# Fitting a nanobody to a helical face of a plasmid stabilization protein

A protein surface that mixes hydrocarbon with carboxylates and amides poses a double problem. A binder gains by shielding the nonpolar groups from water, but it pays for any polar group that it buries without a hydrogen-bonding partner. The target here, a bacterial plasmid stabilization system protein, presented such a surface, formed mostly by helices.

Target sequence: MDYKIIWSPEALEDIDAIGEYIARDSAFYAESTVNKIYETPQSLIHFPKSGRVVPEIGDAAIRELYVFQYRLIYEIKGKEIYILTVIHGKRLLDKDQI

Starting nanobody (VHH): QVQLVETGGGLVQTGGSLRLSCKASGRTDDIIYIGWFRQAPGKERDFVAKINRMIGFATYADSVKGRFTISRDNASNMVYLLMNNLKPEDTAVYYCAAALKLSDFSYDPDYYDYWGQGTQVTVSS

Folding the sequences together gives this model.
């Protein structure tokens, strides 16, 4: 109950870009996907380590949740959970990006 | 609570442009969506556009896609609707509305908690 979710500006821009891409084919799926990505990290307030360690980074504090085909990348810093970026599941996370 | 005030309506010729403004005041931190709806005489309120204030993701009705642009400035609690290439069928009272929760049904006016008083847009031939 002590953890709080902090969205980086970059992660919010990623969600918007994902929504705009999907909206080319379906406005309904775009909004549903955007909403699901935004809501999914709420579970981390209770289960901060429920995401798996990002395999290409290997740092126990840097973890991911899958939402549909997207990777929601987050970092545990004390009592804060910082949402760093949202990338497509086939994309590898660039260490310099975090 | 939340108060919404629309400005920028008026009379414009076909093919013209207008920019509507929606100022939100009061307890605005809880607003998730700001939407624009319009009501022509004898018709129901129809969805025009909406924007998620947190993410910035915008959605449009098919009839206005490519002509209208919704944008936000959270620092000033403003939402704008830039209307280009206006047509007589765009004539209506335009309403700004605020929704306080995330919903897949946010195209439906019933899911909006607060409403402005409306501003008239008239597009002449």
């Amino acid at each position: 109950m002590d953890y709080k979710i902090i969205w980086s500006p970059e992660a919010l821009e990623d969600i918007d870009a994902i929504g705009e891409y999907i909206a080319r084919d379906s406005a309904f799926y775009a909004e549903s996907t955007v909403n699901k990505i935004y809501e999914t990290p709420q579970s981390l307030i209770h289960f901060p380590k429920s995401g798996r360690v990002v395999p290409e980074i290997g740092d126990a504090a840097i973890r991911e949740l899958y939402v549909f085909q997207y990777r929601l990348i987050y970092e545990i810093k004390g009592k804060e959970i910082y949402i760093l970026t949202v990338i497509h599941g086939k994309r590898l996370l660039d260490k310099d990006q975090i | 609570q939340v108060q919404l005030v629309e400005t920028g309506g008026g009379l414009v010729q076909t093919g013209g442009s207008l920019r509507l403004s929606c100022k939100a005041s009061g307890r605005t931190d809880d607003i998730i969506y700001i939407g624009w709806f319009r009501q022509a005489p004898g018709k129901e309120r129809d969805f025009v556009a909406k924007i998620n204030r947190m993410i910035g993701f915008a959605t449009y009705a098919d009839s206005v896609k490519g002509r209208f642009t919704i944008s936000r400035d959270n620092a000033s609690n403003m939402v704008y609707l830039l209307m280009n290439n206006l047509k007589p069928e765009d004539t209506a009272v335009y309403y700004c509305a605020a929704a306080l929760k995330l919903s897949d049904f946010s195209y439906d006016p019933d899911y909006y908690d607060y409403w402005g008083q409306g501003t008239q847009v008239t597009v002449s031939s």

Every structure and every effect on binding described here was computed by a predictive model, and none was measured. Residues are numbered sequentially along each chain, not by an antibody scheme. Each mutant was made from, and compared with, the best binder so far, called the baseline. The first baseline was the starting nanobody, which could not be placed on the target with confidence.

## M54→V and F57→H

Both mutations lay in the binder's CDR2 loop, where M54 and F57 had no contacts that could yet be assigned. With the pair on the binder, predicted binding went down relative to the baseline. The mutant also lacked a reliable pose, so the structures offered no explanation.

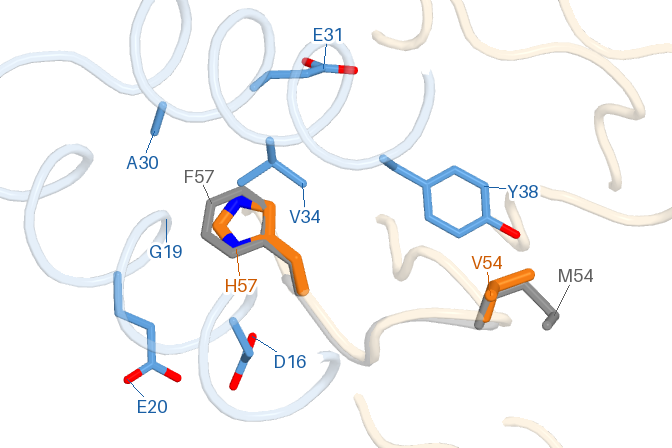
The binder mutations M54→V and F57→H, with old side chains in gray, new ones in orange and target residues, including E31, V34 and Y38, in blue. Dashes in these pictures mark polar contacts in a single prediction; a bond that most other predictions lack is treated as absent in the text.

## Y107→L

In CDR3, leucine replaced Y107, whose partners were likewise undefined. The expected effect on affinity was detrimental. An aromatic ring and a hydroxyl had been removed, but with the placement still uncertain, the loss could not be traced to either.

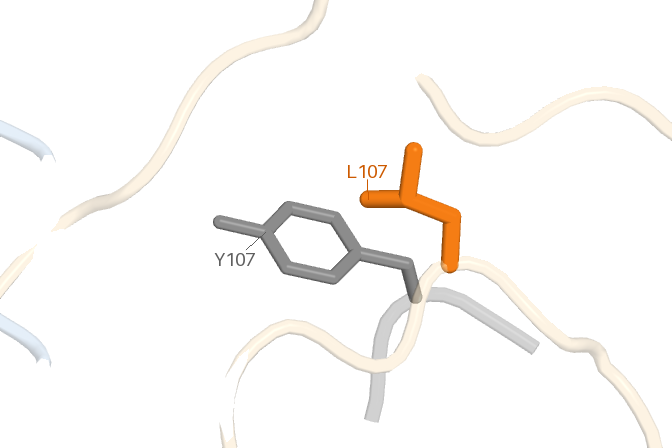
Y107→L, with the old binder laid onto the new pose and no target residue near enough to draw.

## I55→V

This mutation shortened I55 of CDR2, also without assigned contacts, by one carbon. It seemed to enhance modelled affinity. The binder now took a defined pose, in which V55 rested against target I15, D16, V34 and Y38. Both side chains are nonpolar and β-branched, which suggests that the smaller one simply fitted this mostly hydrophobic patch better. The mutant became the baseline.

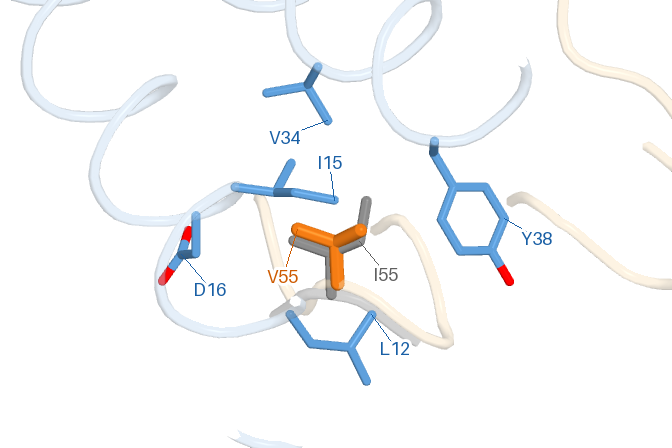
I55→V among target L12, I15, D16, V34 and Y38.

## Y33→S and D104→S

Y33 in CDR1 formed a hydrogen bond to target N35, while D104 in CDR3 only grazed target S32. With serine at both binder positions, predicted binding fell far below the baseline, and the pose became uncertain. Serine retains a hydroxyl but holds it close to the backbone, probably too far from target N35. The two mutations were not separated, however, and either could have contributed.

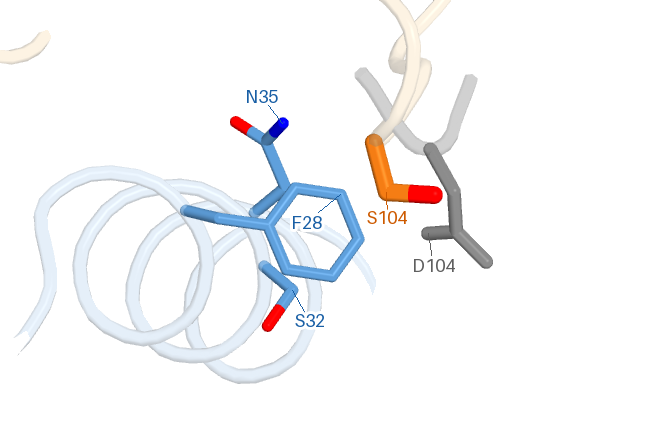
D104→S beside target F28, S32 and N35.

## M54→R

Binder M54, which lay against the ring of target Y38, was changed to arginine. The expected effect on affinity was strongly detrimental, and no dependable pose remained. Arginine is flexible like methionine, but it is larger and charged, and was probably costly to accommodate beside target L12 and Y38.

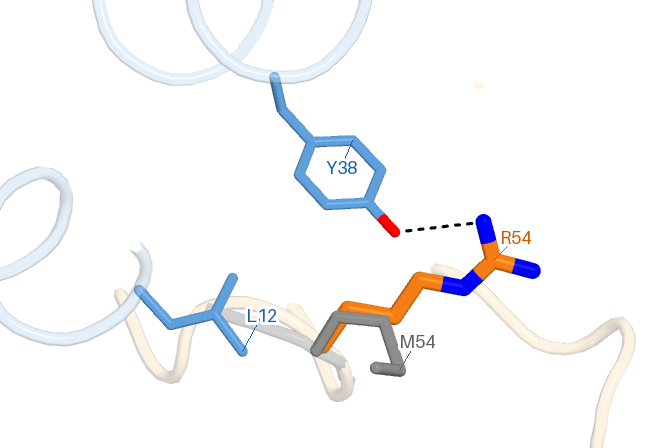
M54→R next to target L12 and Y38.

## T59→K and Y107→N

Both original residues faced target E31: T59 in CDR2 brushed it, and Y107 in CDR3 made a hydrogen bond to it. Together the mutations seemed to diminish computed affinity greatly, leaving the binder without a clear placement. Asparagine may have been too short to replace the tyrosine's bond, or lysine too long for the space. Adding a positive charge near a carboxylate was not sufficient here.

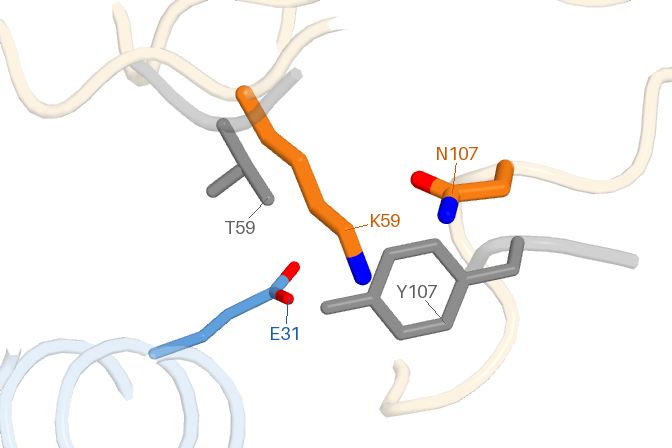
T59→K and Y107→N with target E31.

## F57→I

The ring of binder F57 spanned two helical stretches of the target, touching G19 and E20 on one and A30, E31 and V34 on the other. With isoleucine in its place, predicted binding dropped steeply from the baseline, and the pose was no longer reliable. Glycine and alanine leave shallow hollows on a helix, and a flat ring probably covered these in a way that a branched aliphatic group could not.

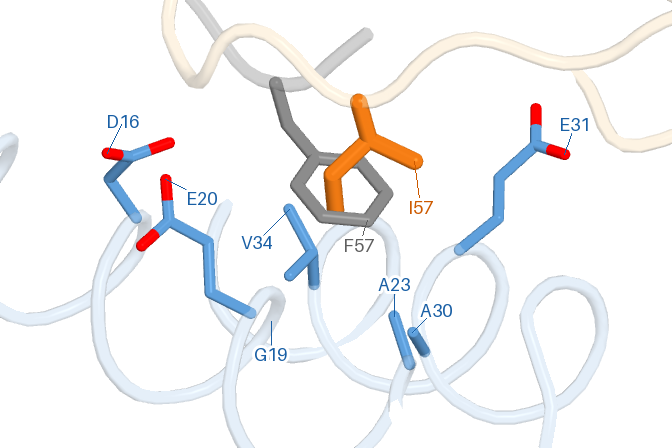
F57→I amid target residues including G19, E20, A30, E31 and V34.

## L102→E and S103→R

In CDR3, L102 leaned on target N35, Y38 and E39, and S103 made only glancing contact with target N35. The expected effect of the two charged replacements on affinity was severely detrimental. New contacts could not be assigned. Glutamate may have sacrificed the leucine's packing while repelling target E39, although the bulky arginine could also have been responsible.

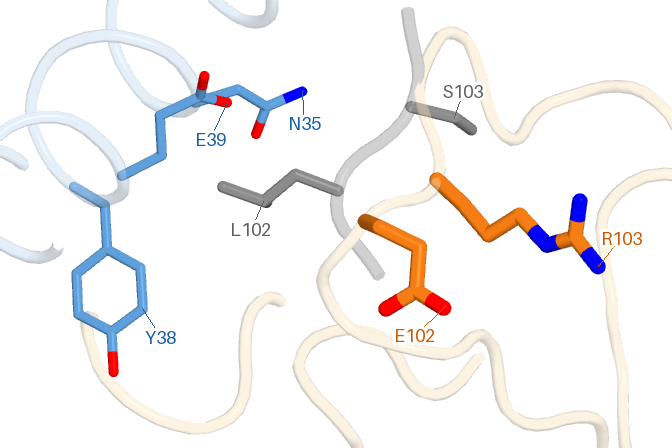
L102→E and S103→R, with the mutant laid onto the earlier design's pose beside target N35, Y38 and E39.

## M54→S

Here binder M54, the neighbour of target Y38, gave way to a small polar residue. The mutation seemed to diminish predicted affinity. Yet S54 touched target L12 and Y38 and formed a hydrogen bond to the latter, so the contacts alone did not explain the loss. One possibility is that a bond which merely replaced one to water was worth less than methionine's nonpolar surface.

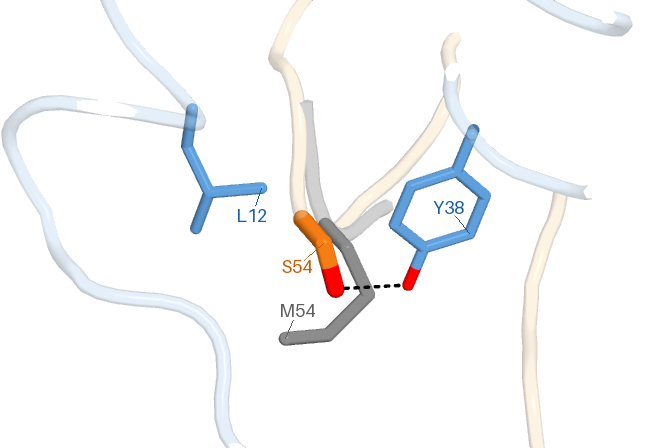
M54→S next to target L12 and Y38.

## I32→V and N52→M

I32 in CDR1 scarcely reached target Y38, and N52 in CDR2 lay at the fringe of target V34 and Y38. With both mutations on the binder, predicted binding rose far above the baseline. V32 made no lasting contact, whereas M52 settled against target V34 and Y38. Exchanging an amide for a longer, nonpolar side chain plausibly suited that hydrophobic surface, but an indirect contribution from V32 could not be excluded. Both mutations joined V55 in the baseline.

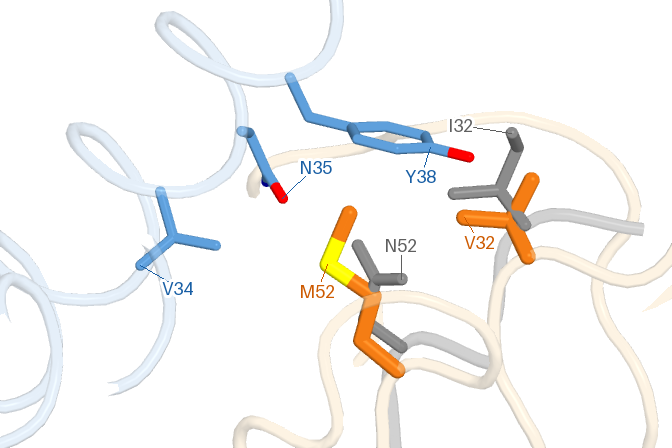
I32→V and N52→M near target V34, N35 and Y38.

## F57→L

Leucine replaced binder F57, which still covered target G19, E20, A30, E31 and V34. The expected effect on affinity was strongly detrimental. L57 kept target A30, E31 and V34 but no longer reached G19 or E20. Elsewhere, binder V55 lost target Y38 and binder D104 lost target S32 and N35, although binder Y33 gained a hydrogen bond to target E31. Leucine was apparently too small to bridge the two helices.

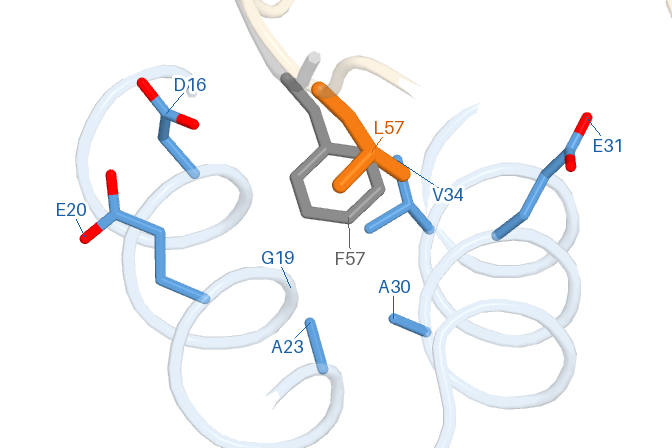
F57→L amid target residues including G19, E20, A30, E31 and V34.

## S103→T and Y111→E

In CDR3, S103 made a backbone hydrogen bond to target N35, and Y111 had no persistent partner on the target. The pair of mutations seemed to enhance modelled affinity. T103 kept the backbone bond and E111 made no steady contact, so neither site directly explained the gain.

The differences lay elsewhere. Binder Y33 now packed against target N35, binder T59 hydrogen-bonded to target E31, and binder F105 reached target A27. In exchange, binder M52, D104 and S106 lost contacts with target V34, S32 and E31, respectively. A small resettling of the loops may have been responsible. Both mutations were carried into the baseline.

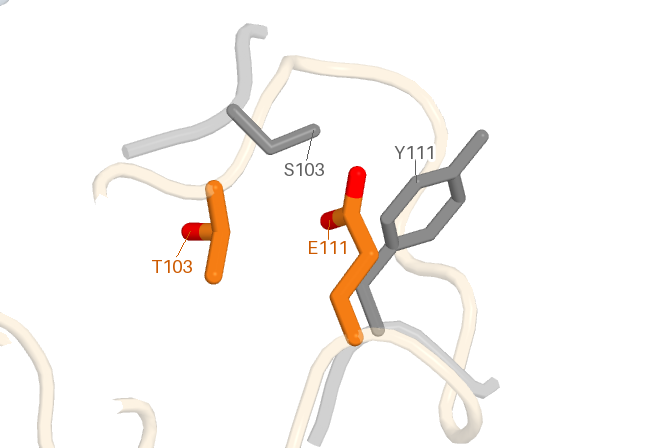
S103→T and Y111→E, with no target residue near enough to draw.

## Y33→Q

Glutamine replaced binder Y33, which both lay against target N35 and hydrogen-bonded to it. With this mutation on the binder, predicted binding went sharply down from the baseline. Q33 found no stable partner. Binder T59 and F105 lost their hydrogen bonds to target E31, and F105 left target A27, although binder M52 regained target V34. Glutamine can form hydrogen bonds too, so the tyrosine's reach and rigid ring were probably what mattered.

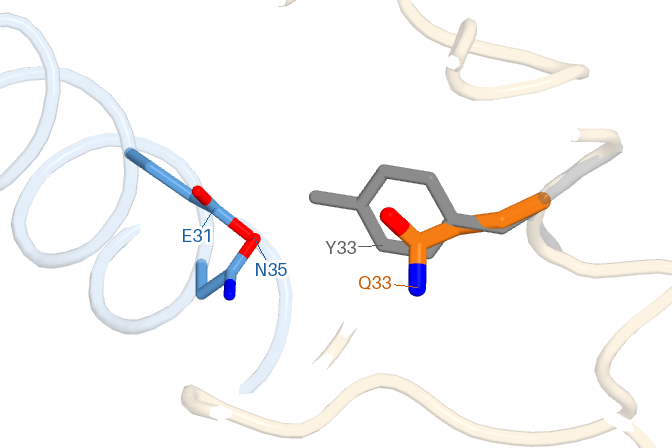
Y33→Q beside target E31 and N35.

## F57→V and T59→I

In CDR2, F57 bridged the target's helices around G19 and A30, and T59 made a hydrogen bond to target E31. The expected effect of the double mutation on affinity was severely detrimental, and no trustworthy pose emerged. The result agreed with the earlier losses on removing the ring, but deleting the threonine hydroxyl beside a carboxylate may have added to the cost.

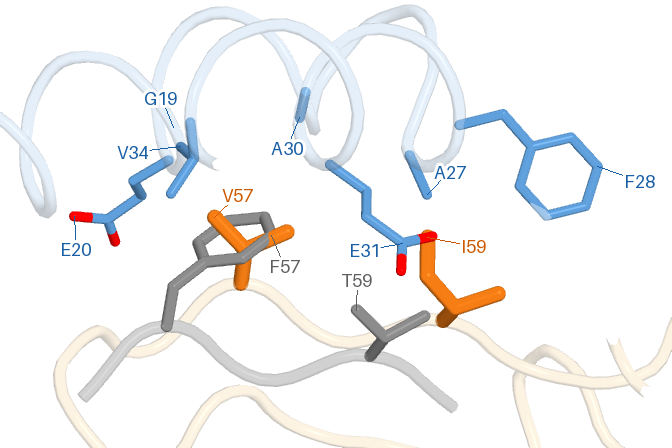
F57→V and T59→I with target residues including G19, A27, A30, E31 and V34.

## Y33→I and V55→I

Binder Y33 engaged target N35, while binder V55 sat against target I15, D16 and Y38. Isoleucine at both positions seemed to diminish computed affinity greatly. I55 kept the valine's partners, but I33 had no lasting contact. Binder F57 lost target E20 and binder T59 lost its bond to target E31, while binder M52 gained target V34. Earlier single mutants had favored tyrosine at 33 and valine at 55, so both changes may have hurt.

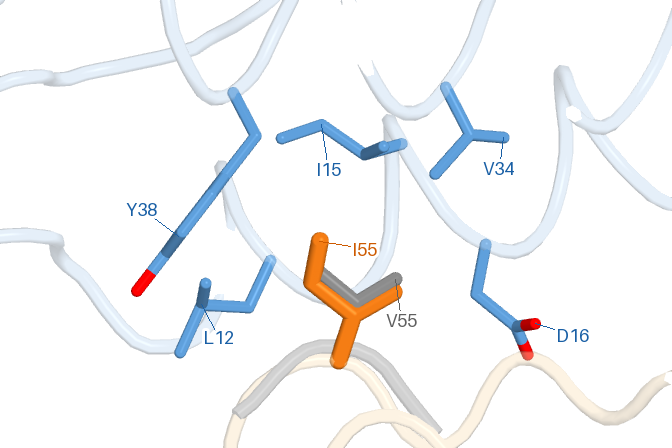
V55→I among target L12, I15, D16, V34 and Y38.

## F57→L in the T103, E111 background

Leucine was again substituted for binder F57, whose contacts had been unaltered by the CDR3 mutations. With it on the binder, predicted binding fell far below the baseline. L57 touched only target E31 and V34. Binder M52 and V55 gained target V34, but binder Y33, V55 and F105 lost their packing against target N35, Y38 and A27, respectively. A similar result in two backgrounds strengthened the inference that the ring helped seat the whole interface.

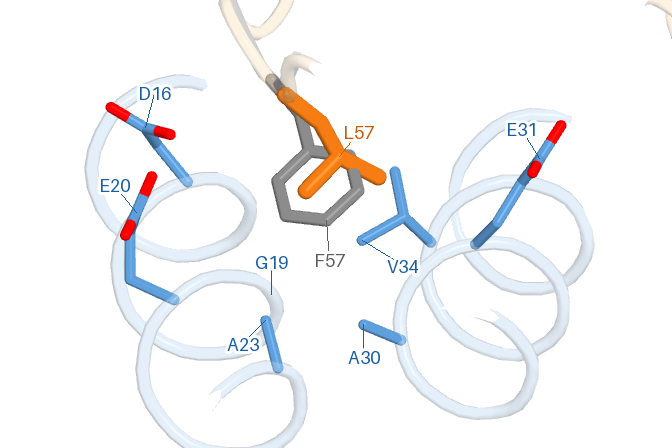
F57→L with target residues including G19, E20, A30, E31 and V34.

## V55→P and D104→E

Binder V55 contacted target I15, D16 and Y38, and binder D104 now only skimmed target E31. The expected effect of these mutations on affinity was strongly detrimental. The binder shifted, placing P55 against target I15, V34 and Y38, and E104 against target F28. Binder Y33 and M52 left target N35 and Y38, respectively, for target E31. Proline's constrained backbone or glutamate's added length may have moved the loops out of register.

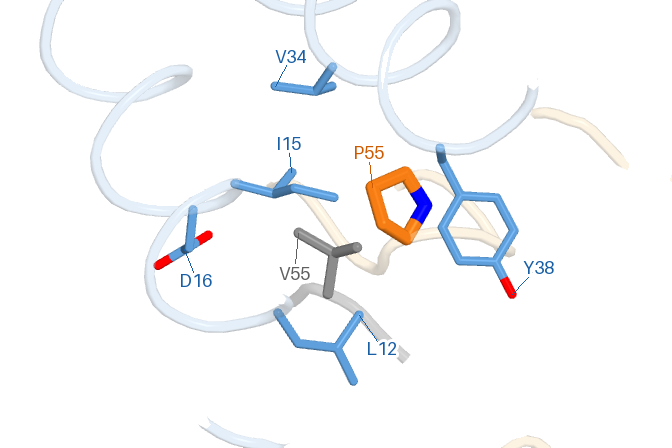
V55→P among target L12, I15, D16, V34 and Y38.

## V55→I and L102→P

Binder V55 occupied its patch at target I15, D16 and Y38, and binder L102 lay along target N35 and E39. The two mutations seemed to diminish predicted affinity greatly. Both new residues kept the old partners, so their own contacts did not account for the loss. Binder F105, however, lost its packing against target A27 and F28, while binder S106 regained a hydrogen bond to target E31. Proline may have reshaped CDR3, and isoleucine may again have been too bulky at position 55.

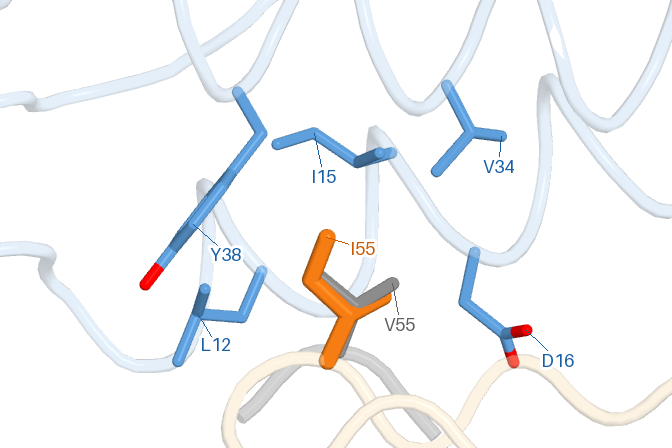
V55→I beside target L12, I15, D16, V34 and Y38.

## The resulting design

The best design carried I32→V, N52→M, I55→V, S103→T and Y111→E. Its predicted binding was far better than that of the starting nanobody, and its interface was modelled with confidence.

Final sequence: QVQLVETGGGLVQTGGSLRLSCKASGRTDDIVYIGWFRQAPGKERDFVAKIMRMVGFATYADSVKGRFTISRDNASNMVYLLMNNLKPEDTAVYYCAAALKLTDFSYDPDEYDYWGQGTQVTVSS

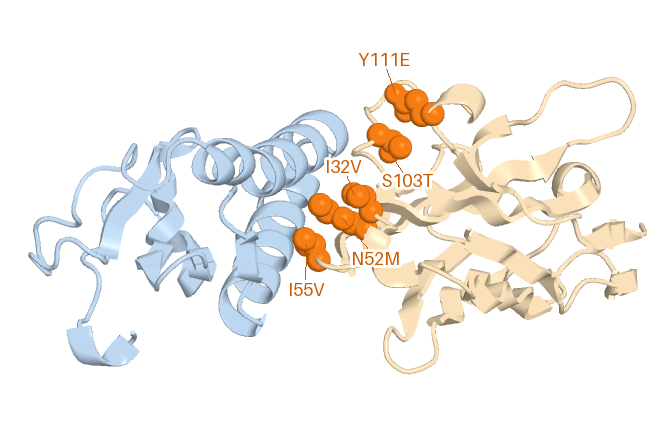
The whole final complex, with the target in pale blue, the binder in pale orange and the side chains that differ from the start as orange spheres.

## What this target wants from a binder

The predictions favored a closely fitted nonpolar CDR2. Binder position 57 called for phenylalanine, spanning the target from G19 and E20 to A30, E31 and V34, and position 55 for a compact valine against target I15, D16 and Y38. Methionines at binder positions 52 and 54 covered target Y38, with M54 also reaching target L12.

Around this core, the favored design supplied partners for the target's polar groups. Target N35 was met by binder Y33 and by a backbone hydrogen bond with binder T103. Target E31 formed a salt bridge with binder K50, a hydrogen bond with T59 and a backbone hydrogen bond with F105. In CDR3, L102 lay over target N35 and E39, and F105 over target A27 and F28. Binder K50 and F105 were never mutated, so their roles rested on the modelled structure alone.

On the binder, the predictions argued against aliphatic replacements for F57, arginine or serine at 54, extra bulk at 55 and removal of the tyrosine at 33. Proline at 55 or 102 and charges at 102 and 103 also fared poorly, though only in double mutants. Overall, the models favored side chains whose size and shape matched the surface, and hydrophobicity or an added hydrogen bond alone was not enough.